Antibody design against FliS

The target is the bacterial flagellar secretion chaperone FliS, whose residues appear without a prefix: MVNAAYAVNAYTQTKVTTAYNPVDLIIMLYDGATDFLEKAATAIKMKEVVVKIKYIDKTMAIIEELLKALNFEVGGEIALNLQNLYLHMMRELVLANAKNDINKINHVISLLRNLREAWVQIRNQV

The starting antibody Fv, with heavy (H:) and light (L:) chains each numbered sequentially: VH: QVQLQQPGSELVRPGASVKLSCKASGYIFGTEPIHWVKQRPGQGLEWIGNIIQILIHTNYNEKFKRKATLTVDTSSNTAYMELSSLTSEDSAVYFCTVLEEGYWGQGTSVTVSS VL: DVVMTQTPLSLPVSLGDQASISCRSSQSILDSDGNNSFHWYLQKPGQSPKLLIYKVSNRASGVPDRFSGSGSGTDFTLKISRVEAEDLGVYFCSQRLGSLTTFGGGTKLEIK

This is the structural model for those sequences.
Amino acid sequence: MVNAAYAVNAYTQTKVTTAYNPVDLIIMLYDGATDFLEKAATAIKMKEVVVKIKYIDKTMAIIEELLKALNFEVGGEIALNLQNLYLHMMRELVLANAKNDINKINHVISLLRNLREAWVQIRNQV
Amino acid sequence: QVQLQQPGSELVRPGASVKLSCKASGYIFGTEPIHWVKQRPGQGLEWIGNIIQILIHTNYNEKFKRKATLTVDTSSNTAYMELSSLTSEDSAVYFCTVLEEGYWGQGTSVTVSS
Amino acid sequence: DVVMTQTPLSLPVSLGDQASISCRSSQSILDSDGNNSFHWYLQKPGQSPKLLIYKVSNRASGVPDRFSGSGSGTDFTLKISRVEAEDLGVYFCSQRLGSLTTFGGGTKLEIK
């Protein structure tokens, strides 16, 4: 179970203070981001431009906080993997916003769901 | 579209080890588990374990915990399974798969022969 | 540890018949999010398995509508309304509960 402890180290010593353990906080942030993106996708379908921008911006803010919280010194390769994925998500969301591309929003949602599941497995082992 | 490339066959001696590769192409960013599955001739599928590349996290079937070691090389997008202390019971086809998305490698046939 | 019991082991049919294949889990596989991570695969001779049905009842891309999946909790069924020659092979179910995956033992669909 060395990998589970290693993955948690990607976010240990973050300055985010909470009553939750760090993995539970990560899962809650992914759930919030997914919820906001579902609302953004609905807003695109309804042609509610201001609502779309609002929820994409809220998602971007969550991803930025996840990026800032990465500990590259302790998290090593996993922190680099997460950084690359979060930057990809942000690029996809910029394009989705500009082009009203629901497929790109759904792609980011699928990545967040896969990550959420992976962290749940790790939570069960730490 | 994910494609998983595996070598066709490996011939190994009893007691040795073998390291099987599974090179992924296409876009998944390693967020989906890559599973390893054993199939002996004329037999069913046995789940060995999986690896989630993005978090470098492994899960094992208890039966294979002392037989198989799963690793990944992120830079080459390649998953590996090392099988140790080989016996004739290890002669099988070994698949890598993004199981729940339905992408399968073609399998590597491992033959353990003296 | 979840055991998947797949029945029958062999299912001889005539082309055009309806076929029904069952998988039963030793415990409920309903996860904490309310989902059954349960899937069906078909393996034709000399080929890798291919996904047919994911999450109990969803047909994978390109799978004909004569295939249907159903069930929940512990009992799951794959039905083929009219068997065609390309449907012959071995069917496997799989489940995941938490981090662990198991397969059913397989059902060979073959011509009488």
């Amino acid at each position: 179970m060395v990998n589970a402890a290693y993955a948690v180290n990607a976010y240990t010593q973050t300055k985010v203070t909470t009553a939750y353990n760090p993995v539970d906080l990560i899962i809650m942030l992914y759930d919030g981001a997914t919820d906001f993106l579902e609302k953004a996708a609905t807003a695109i379908k309804m042609k509610e431009v201001v609502v779309k921008i609002k929820y994409i911006d809220k998602t971007m803010a969550i991803i930025e906080e996840l990026l800032k919280a990465l500990n590259f010194e302790v998290g090593g390769e996993i922190a680099l993997n997460l950084q690359n994925l979060y930057l990809h998500m942000m690029r996809e969301l910029v394009l989705a916003n500009a082009k009203n591309d629901i497929n790109k929003i759904n792609h980011v949602i699928s990545l967040l769901r896969n990550l959420r599941e992976a962290w749940v497995q790790i939570r069960n082992q730490v | 579209q994910v494609q998983l490339q595996q070598p066709g066959s490996e011939l190994v001696r009893p007691g040795a080890s073998v390291k099987l590769s599974c090179k992924a192409s296409g876009y998944i960013f390693g967020t989906e588990p890559i599973h390893w599955v054993k199939q002996r001739p004329g037999q069913g599928l046995e789940w060995i374990g999986n690896i989630i590349q993005i978090l470098i996290h492994t899960n094992y079937n208890e039966k294979f915990k002392r037989k198989a070691t799963l690793t990944v090389d992120t830079s080459s997008n390649t998953a590996y399974m090392e099988l140790s202390s080989l016996t004739s019971e290890d002669s099988a086809v070994y698949f890598c798969t993004v199981l729940e998305e339905g992408y399968w490698g073609q399998g590597t046939s491992v033959t353990v022969s003296s | 540890d979840v055991v998947m019991t797949q029945t029958p082991l062999s299912l001889p049919v005539s082309l055009g018949d309806q076929a029904s294949i069952s998988c039963r889990s030793s415990q409920s596989i309903l996860d904490s999010d309310g989902n059954n991570s349960f899937h069906w695969y078909l393996q034709k001779p000399g080929q890798s398995p291919k996904l047919l049905i994911y999450k109990v009842s969803n047909r994978a891309s390109g799978v004909p509508d004569r295939f249907s999946g159903s069930g929940s909790g512990t009992d799951f069924t794959l039905k083929i309304s009219r068997v065609e020659a390309e449907d012959l092979g071995v069917y496997f179910c799989s489940q995941r509960l938490g981090s662990l995956t198991t397969f059913g033992g397989g059902t060979k669909l073959e011509i009488k």

All structures and shifts in binding are computed predictions, and none is confirmed by measurement.

1. What does changing H:Ile56 to Tyr and L:Gly98 to Ala do to binding? Prediction: it weakens binding greatly, so the starting design remains the running best. In CDR-H2, tyrosine keeps isoleucine's contacts with Glu77 and Ile78 and adds a hydrogen bond to Glu77. Alanine in CDR-L3, like glycine, only grazes Glu117 and Gln121. The cost may lie elsewhere, as hydrogen bonds from H:Thr31 to Asn114 and H:His57 to Gln125 disappear.

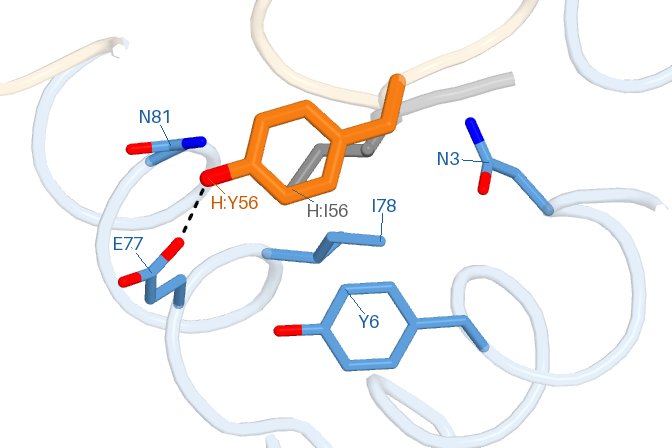
H:Ile56 to Tyr near Glu77 and Ile78, with the old side chain gray, the new one orange and target residues blue. Each close-up shows one of several predicted models, with close polar atoms joined by dashes; the text counts only contacts that most of the models share.

2. Is binding gained or reduced by changing H:Ile28 to Ser? Prediction: neither; it is about the same, and the change is dropped. Neither side chain at this CDR-H1 position touches FliS consistently, which probably explains the tolerance.

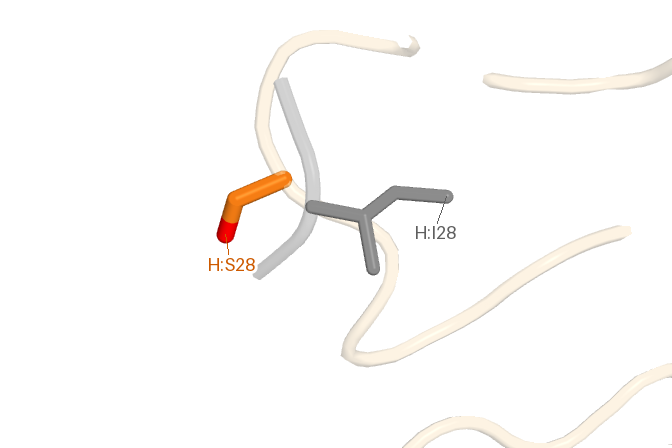
H:Ile28 to Ser, with no target residue near enough to draw.

3. Would you expect changing H:Ile56 to Gln and L:Gly98 to Trp to loosen the binder's hold? Prediction: yes, it loosens sharply, and both are discarded. Glutamine trades packing against Glu77 for a hydrogen bond, while tryptophan merely brushes Asn124. Framework H:Asp73 also comes close to Glu77, where the like charges may repel.

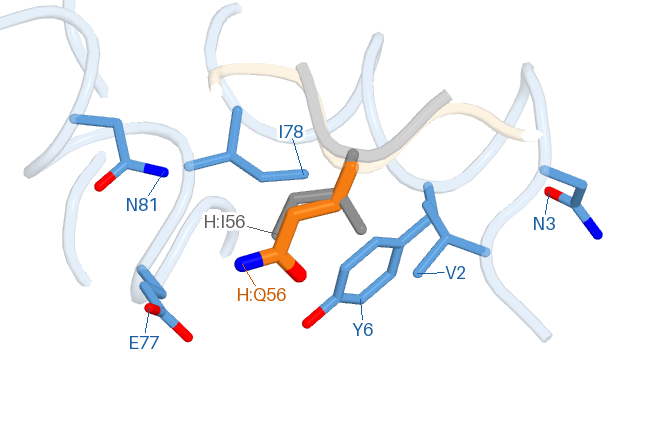
H:Ile56 to Gln beside Glu77, Ile78 and Asn81.

4. Does changing H:Phe29 to Tyr bring stronger binding than the running best? Prediction: yes, and this becomes the running best. Phenylalanine in CDR-H1 rests against Leu85 and His88; tyrosine keeps these and also reaches His107 and Leu111. The slightly longer aromatic side chain probably covers this helical surface more fully.

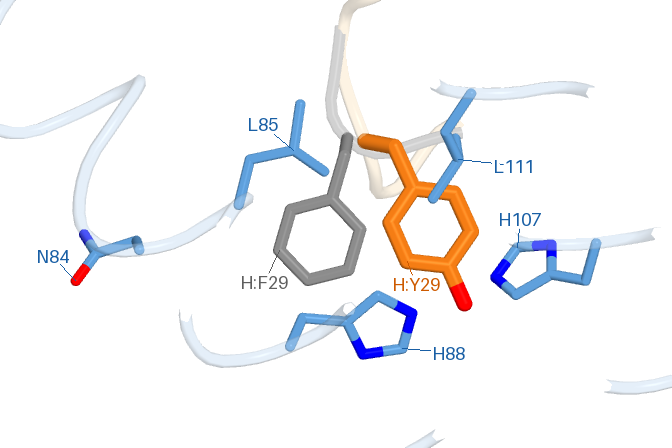
H:Phe29 to Tyr among Leu85, His88, His107 and Leu111.

5. What does changing H:Ile54 to Val and L:Ser99 to Ala do to binding? Prediction: it strengthens binding, and both carry forward. Valine in CDR-H2 retains the backbone hydrogen bond to Asn81 and packing with Asn81, Leu82 and Leu115, though it loses Leu85 in this model. Alanine lies against Gln121 as serine does. These contacts do not explain the gain, and neither change is isolated.

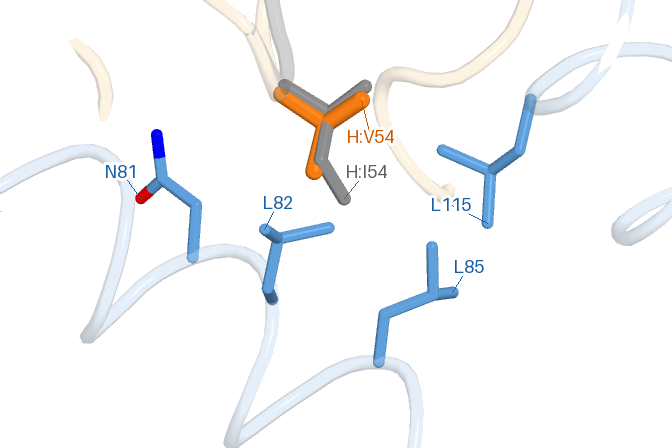
H:Ile54 to Val near Asn81, Leu82, Leu85 and Leu115.

6. Is binding gained or reduced by changing H:Tyr29 to Met, H:Leu55 to Pro and L:Gly98 to Ser? Prediction: greatly reduced, and none is kept. The variant cannot be placed reliably on FliS, so its contacts are unknown. It gives up the aromatic ring and a CDR-H2 leucine nestled among Leu82, Ala118, Trp119 and Ile122. Proline might also distort the loop.

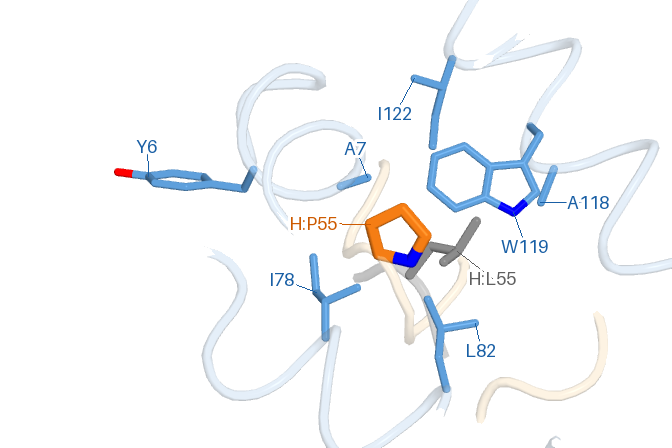
H:Leu55 to Pro, overlaid on the earlier design's pose, near Leu82, Ala118, Trp119 and Ile122.

7. Would you expect changing H:Thr31 to Arg, H:Leu55 to Ile and L:Ala99 to Lys to loosen the hold? Prediction: yes, considerably, so the running best stands. Arginine loses threonine's hydrogen bond to Asn114 and its packing with Leu85, Leu111 and Leu115, perhaps through sheer bulk. Isoleucine shifts from Leu82 and Trp119 toward Ala7 and Ile78, and H:Tyr29 leaves His88 and His107. Lysine's new hydrogen bond to the Gln121 backbone apparently cannot compensate.

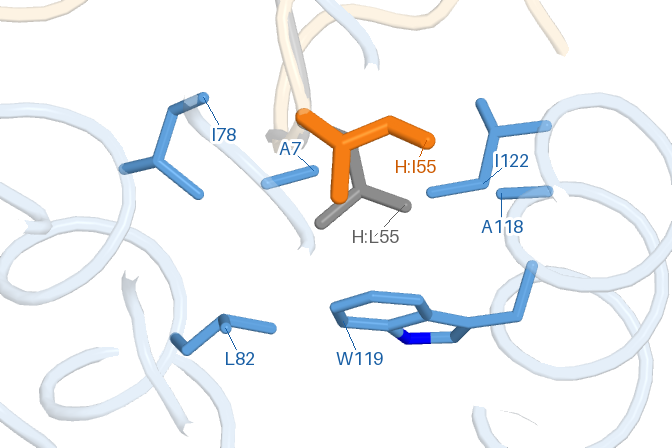
H:Leu55 to Ile among Ala7, Ile78, Leu82 and Trp119.

8. Does changing H:Tyr29 to Gln, H:Glu32 to Pro and L:Gly98 to Lys bring stronger binding than the running best? Prediction: no, binding weakens greatly, and all are dropped. Glutamine abandons tyrosine's patch to hydrogen-bond with Asn81, and lysine finds no lasting partner. Proline touches Asn114, but the hydrogen bonds to it from H:Glu32 and H:Thr31 vanish. Either loss in CDR-H1 could contribute.

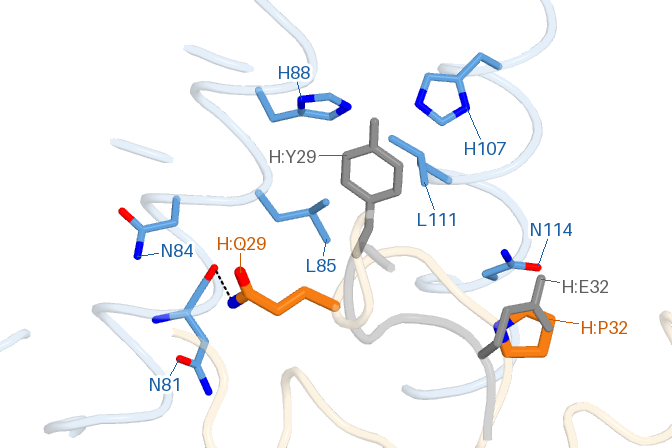
H:Tyr29 to Gln and H:Glu32 to Pro near Asn81, His88 and Asn114.

9. What does changing H:Ile28 to Tyr, H:Ile52 to Val and H:His57 to Phe do to binding? Prediction: it strengthens binding, and all enter the running best. H:Tyr28 has no persistent contact, and valine meets Ala118 as isoleucine does. Phenylalanine in CDR-H2 extends histidine's packing with Gln121 and Ile122 to Ala4 and Gln125. Hydrogen bonds form from H:Thr58 to Asn3 and from the L:Gly98 backbone to Gln121, while H:Leu55 trades Ala118 and Ile122 for Leu115. Broader ring contact may help, but the credit cannot be divided.

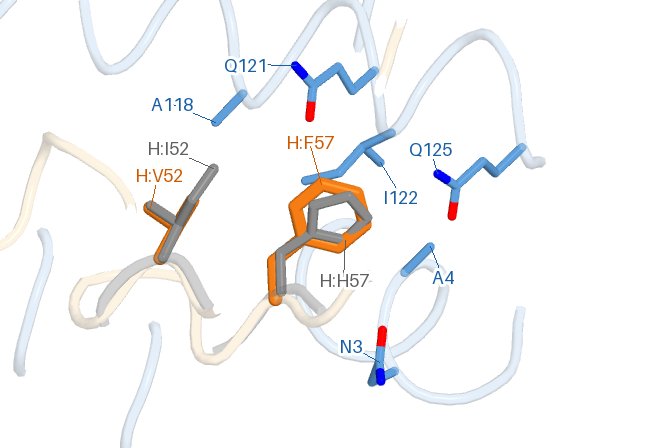
H:His57 to Phe and H:Ile52 to Val near Ala4, Ala118, Gln121 and Ile122.

10. Is binding gained or reduced by changing H:Val54 to Thr, H:Ile56 to Thr and H:Phe57 to Pro? Prediction: much reduced, and none carries forward. H:Thr54 loses the backbone hydrogen bond to Asn81 and valine's contacts with Leu82, Leu115 and Leu85, the last of which is back in the running best. H:Thr56 only skims Ile78, and proline retains just Ile122. Smaller or more polar side chains probably cover this hydrophobic surface poorly.

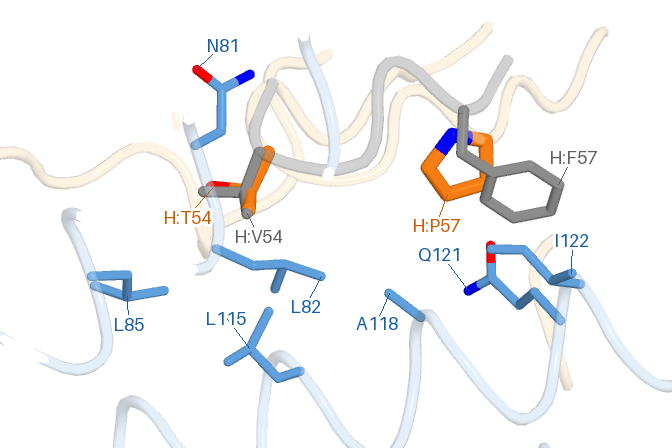
H:Val54 to Thr and H:Phe57 to Pro near Asn81, Leu82, Leu115 and Ile122.

11. Would you expect changing H:Val54 to Ser, H:Phe57 to Tyr and L:Gly98 to Lys to loosen the hold? Prediction: yes, it loosens, and the running best stays. Serine keeps the backbone hydrogen bond to Asn81 but none of valine's packing. Lysine forfeits glycine's backbone bond to Gln121. Tyrosine preserves the ring contacts, touches Asn3 and hydrogen-bonds to Gln125, making the other changes likelier causes.

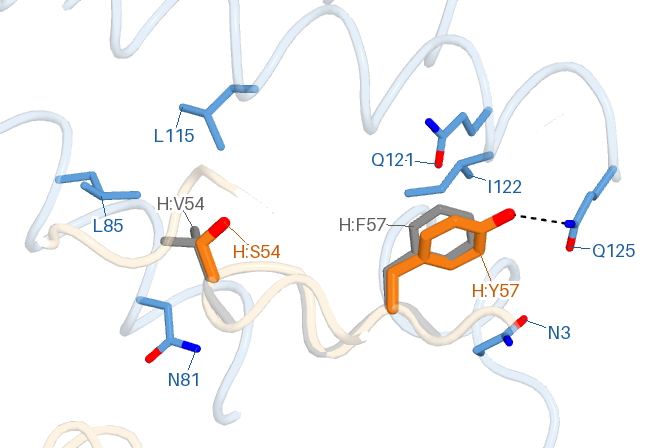
H:Phe57 to Tyr and H:Val54 to Ser near Asn81, Leu115 and Gln125.

12. Does changing H:Phe57 to Tyr alone bring stronger binding than the running best? Prediction: no, binding roughly matches it, so phenylalanine stays. Both rings contact Ala4, Gln121, Ile122 and Gln125. Tyrosine's added hydrogen bond to Gln125 may merely replace bonds to water. This also points to H:Ser54, L:Lys98 or the combination as the trouble in round 11.

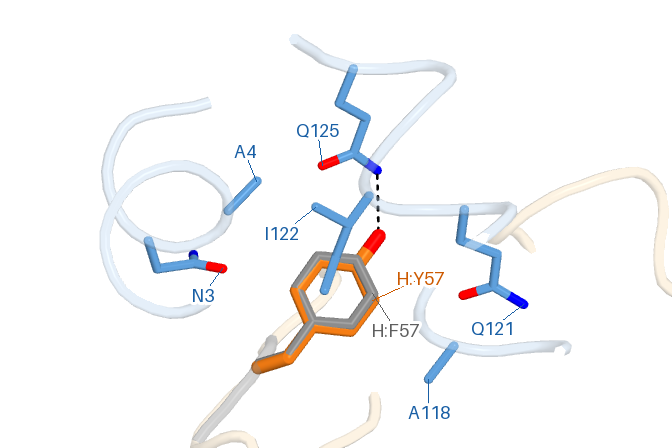
H:Phe57 to Tyr beside Ala4, Gln121, Ile122 and Gln125.

13. What does changing H:Thr31 to Ser and H:Phe57 to Tyr do to binding? Prediction: nothing notable; binding holds steady, and neither is adopted. Serine keeps the hydrogen bond to Asn114 while exchanging Leu85 and Leu111 for Leu115, suggesting that a small hydroxyl side chain suffices. Tyrosine behaves as in round 12, and a new salt bridge between L:Asp33 and Arg116 brings no evident net benefit.

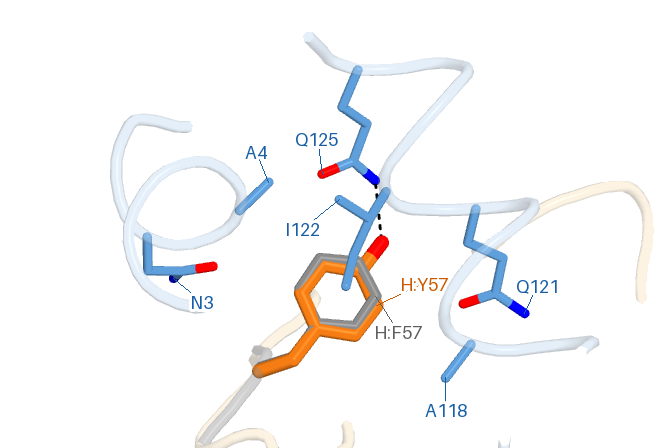
H:Phe57 to Tyr near Asn3, Ala4, Ile122 and Gln125.

14. Is binding gained or reduced by changing H:Ile56 to Met? Prediction: neither; it is essentially unchanged, and isoleucine stays. Methionine maintains packing with Glu77 and Ile78 and adds a backbone hydrogen bond to Asn3. Its flexible, nonpolar chain seems an adequate substitute.

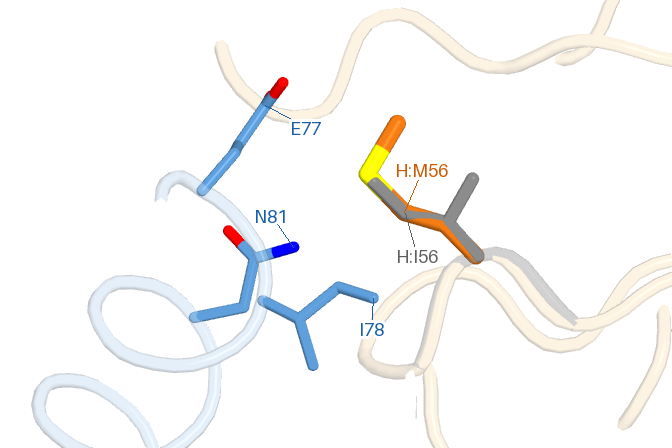
H:Ile56 to Met near Glu77, Ile78 and Asn81.

The best design overall comes from round 9 and is predicted to bind far better than the start, with a confidently modelled interface. It carries H:Tyr28, H:Tyr29, H:Val52, H:Val54, H:Phe57 and L:Ala99.

Its sequence: VH: QVQLQQPGSELVRPGASVKLSCKASGYYYGTEPIHWVKQRPGQGLEWIGNIVQVLIFTNYNEKFKRKATLTVDTSSNTAYMELSSLTSEDSAVYFCTVLEEGYWGQGTSVTVSS VL: DVVMTQTPLSLPVSLGDQASISCRSSQSILDSDGNNSFHWYLQKPGQSPKLLIYKVSNRASGVPDRFSGSGSGTDFTLKISRVEAEDLGVYFCSQRLGALTTFGGGTKLEIK

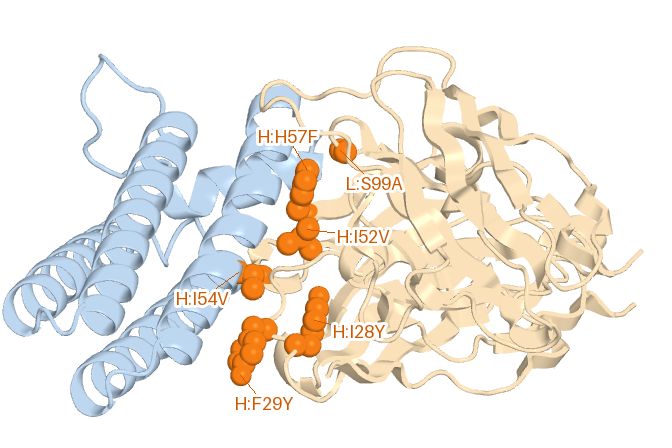
The final complex, with FliS pale blue, the binder pale orange and side chains that differ from the start as orange spheres.

Against FliS, the predictions favor heavy-chain loops that cover its helices with aromatic and aliphatic side chains. The clearest preference is H:Tyr29 against His88, His107 and Leu111. CDR-H2 fares best with H:Val54 and H:Leu55 around Leu82 and Leu115, isoleucine or methionine at H:56 beside Ile78, and phenylalanine or tyrosine at H:57 over Ile122. Polar support comes from threonine or serine at H:31 bonding to Asn114, and from the salt bridge between L:Arg96 and Glu117, which no round tests. H:28 appears permissive.

The predictions argue against losing the ring at H:29, polar residues at H:54 or H:56, arginine at H:31, prolines at these loop contacts and replacing L:Gly98, although each occurs only alongside other changes. An extra hydrogen bond alone brings no predicted gain.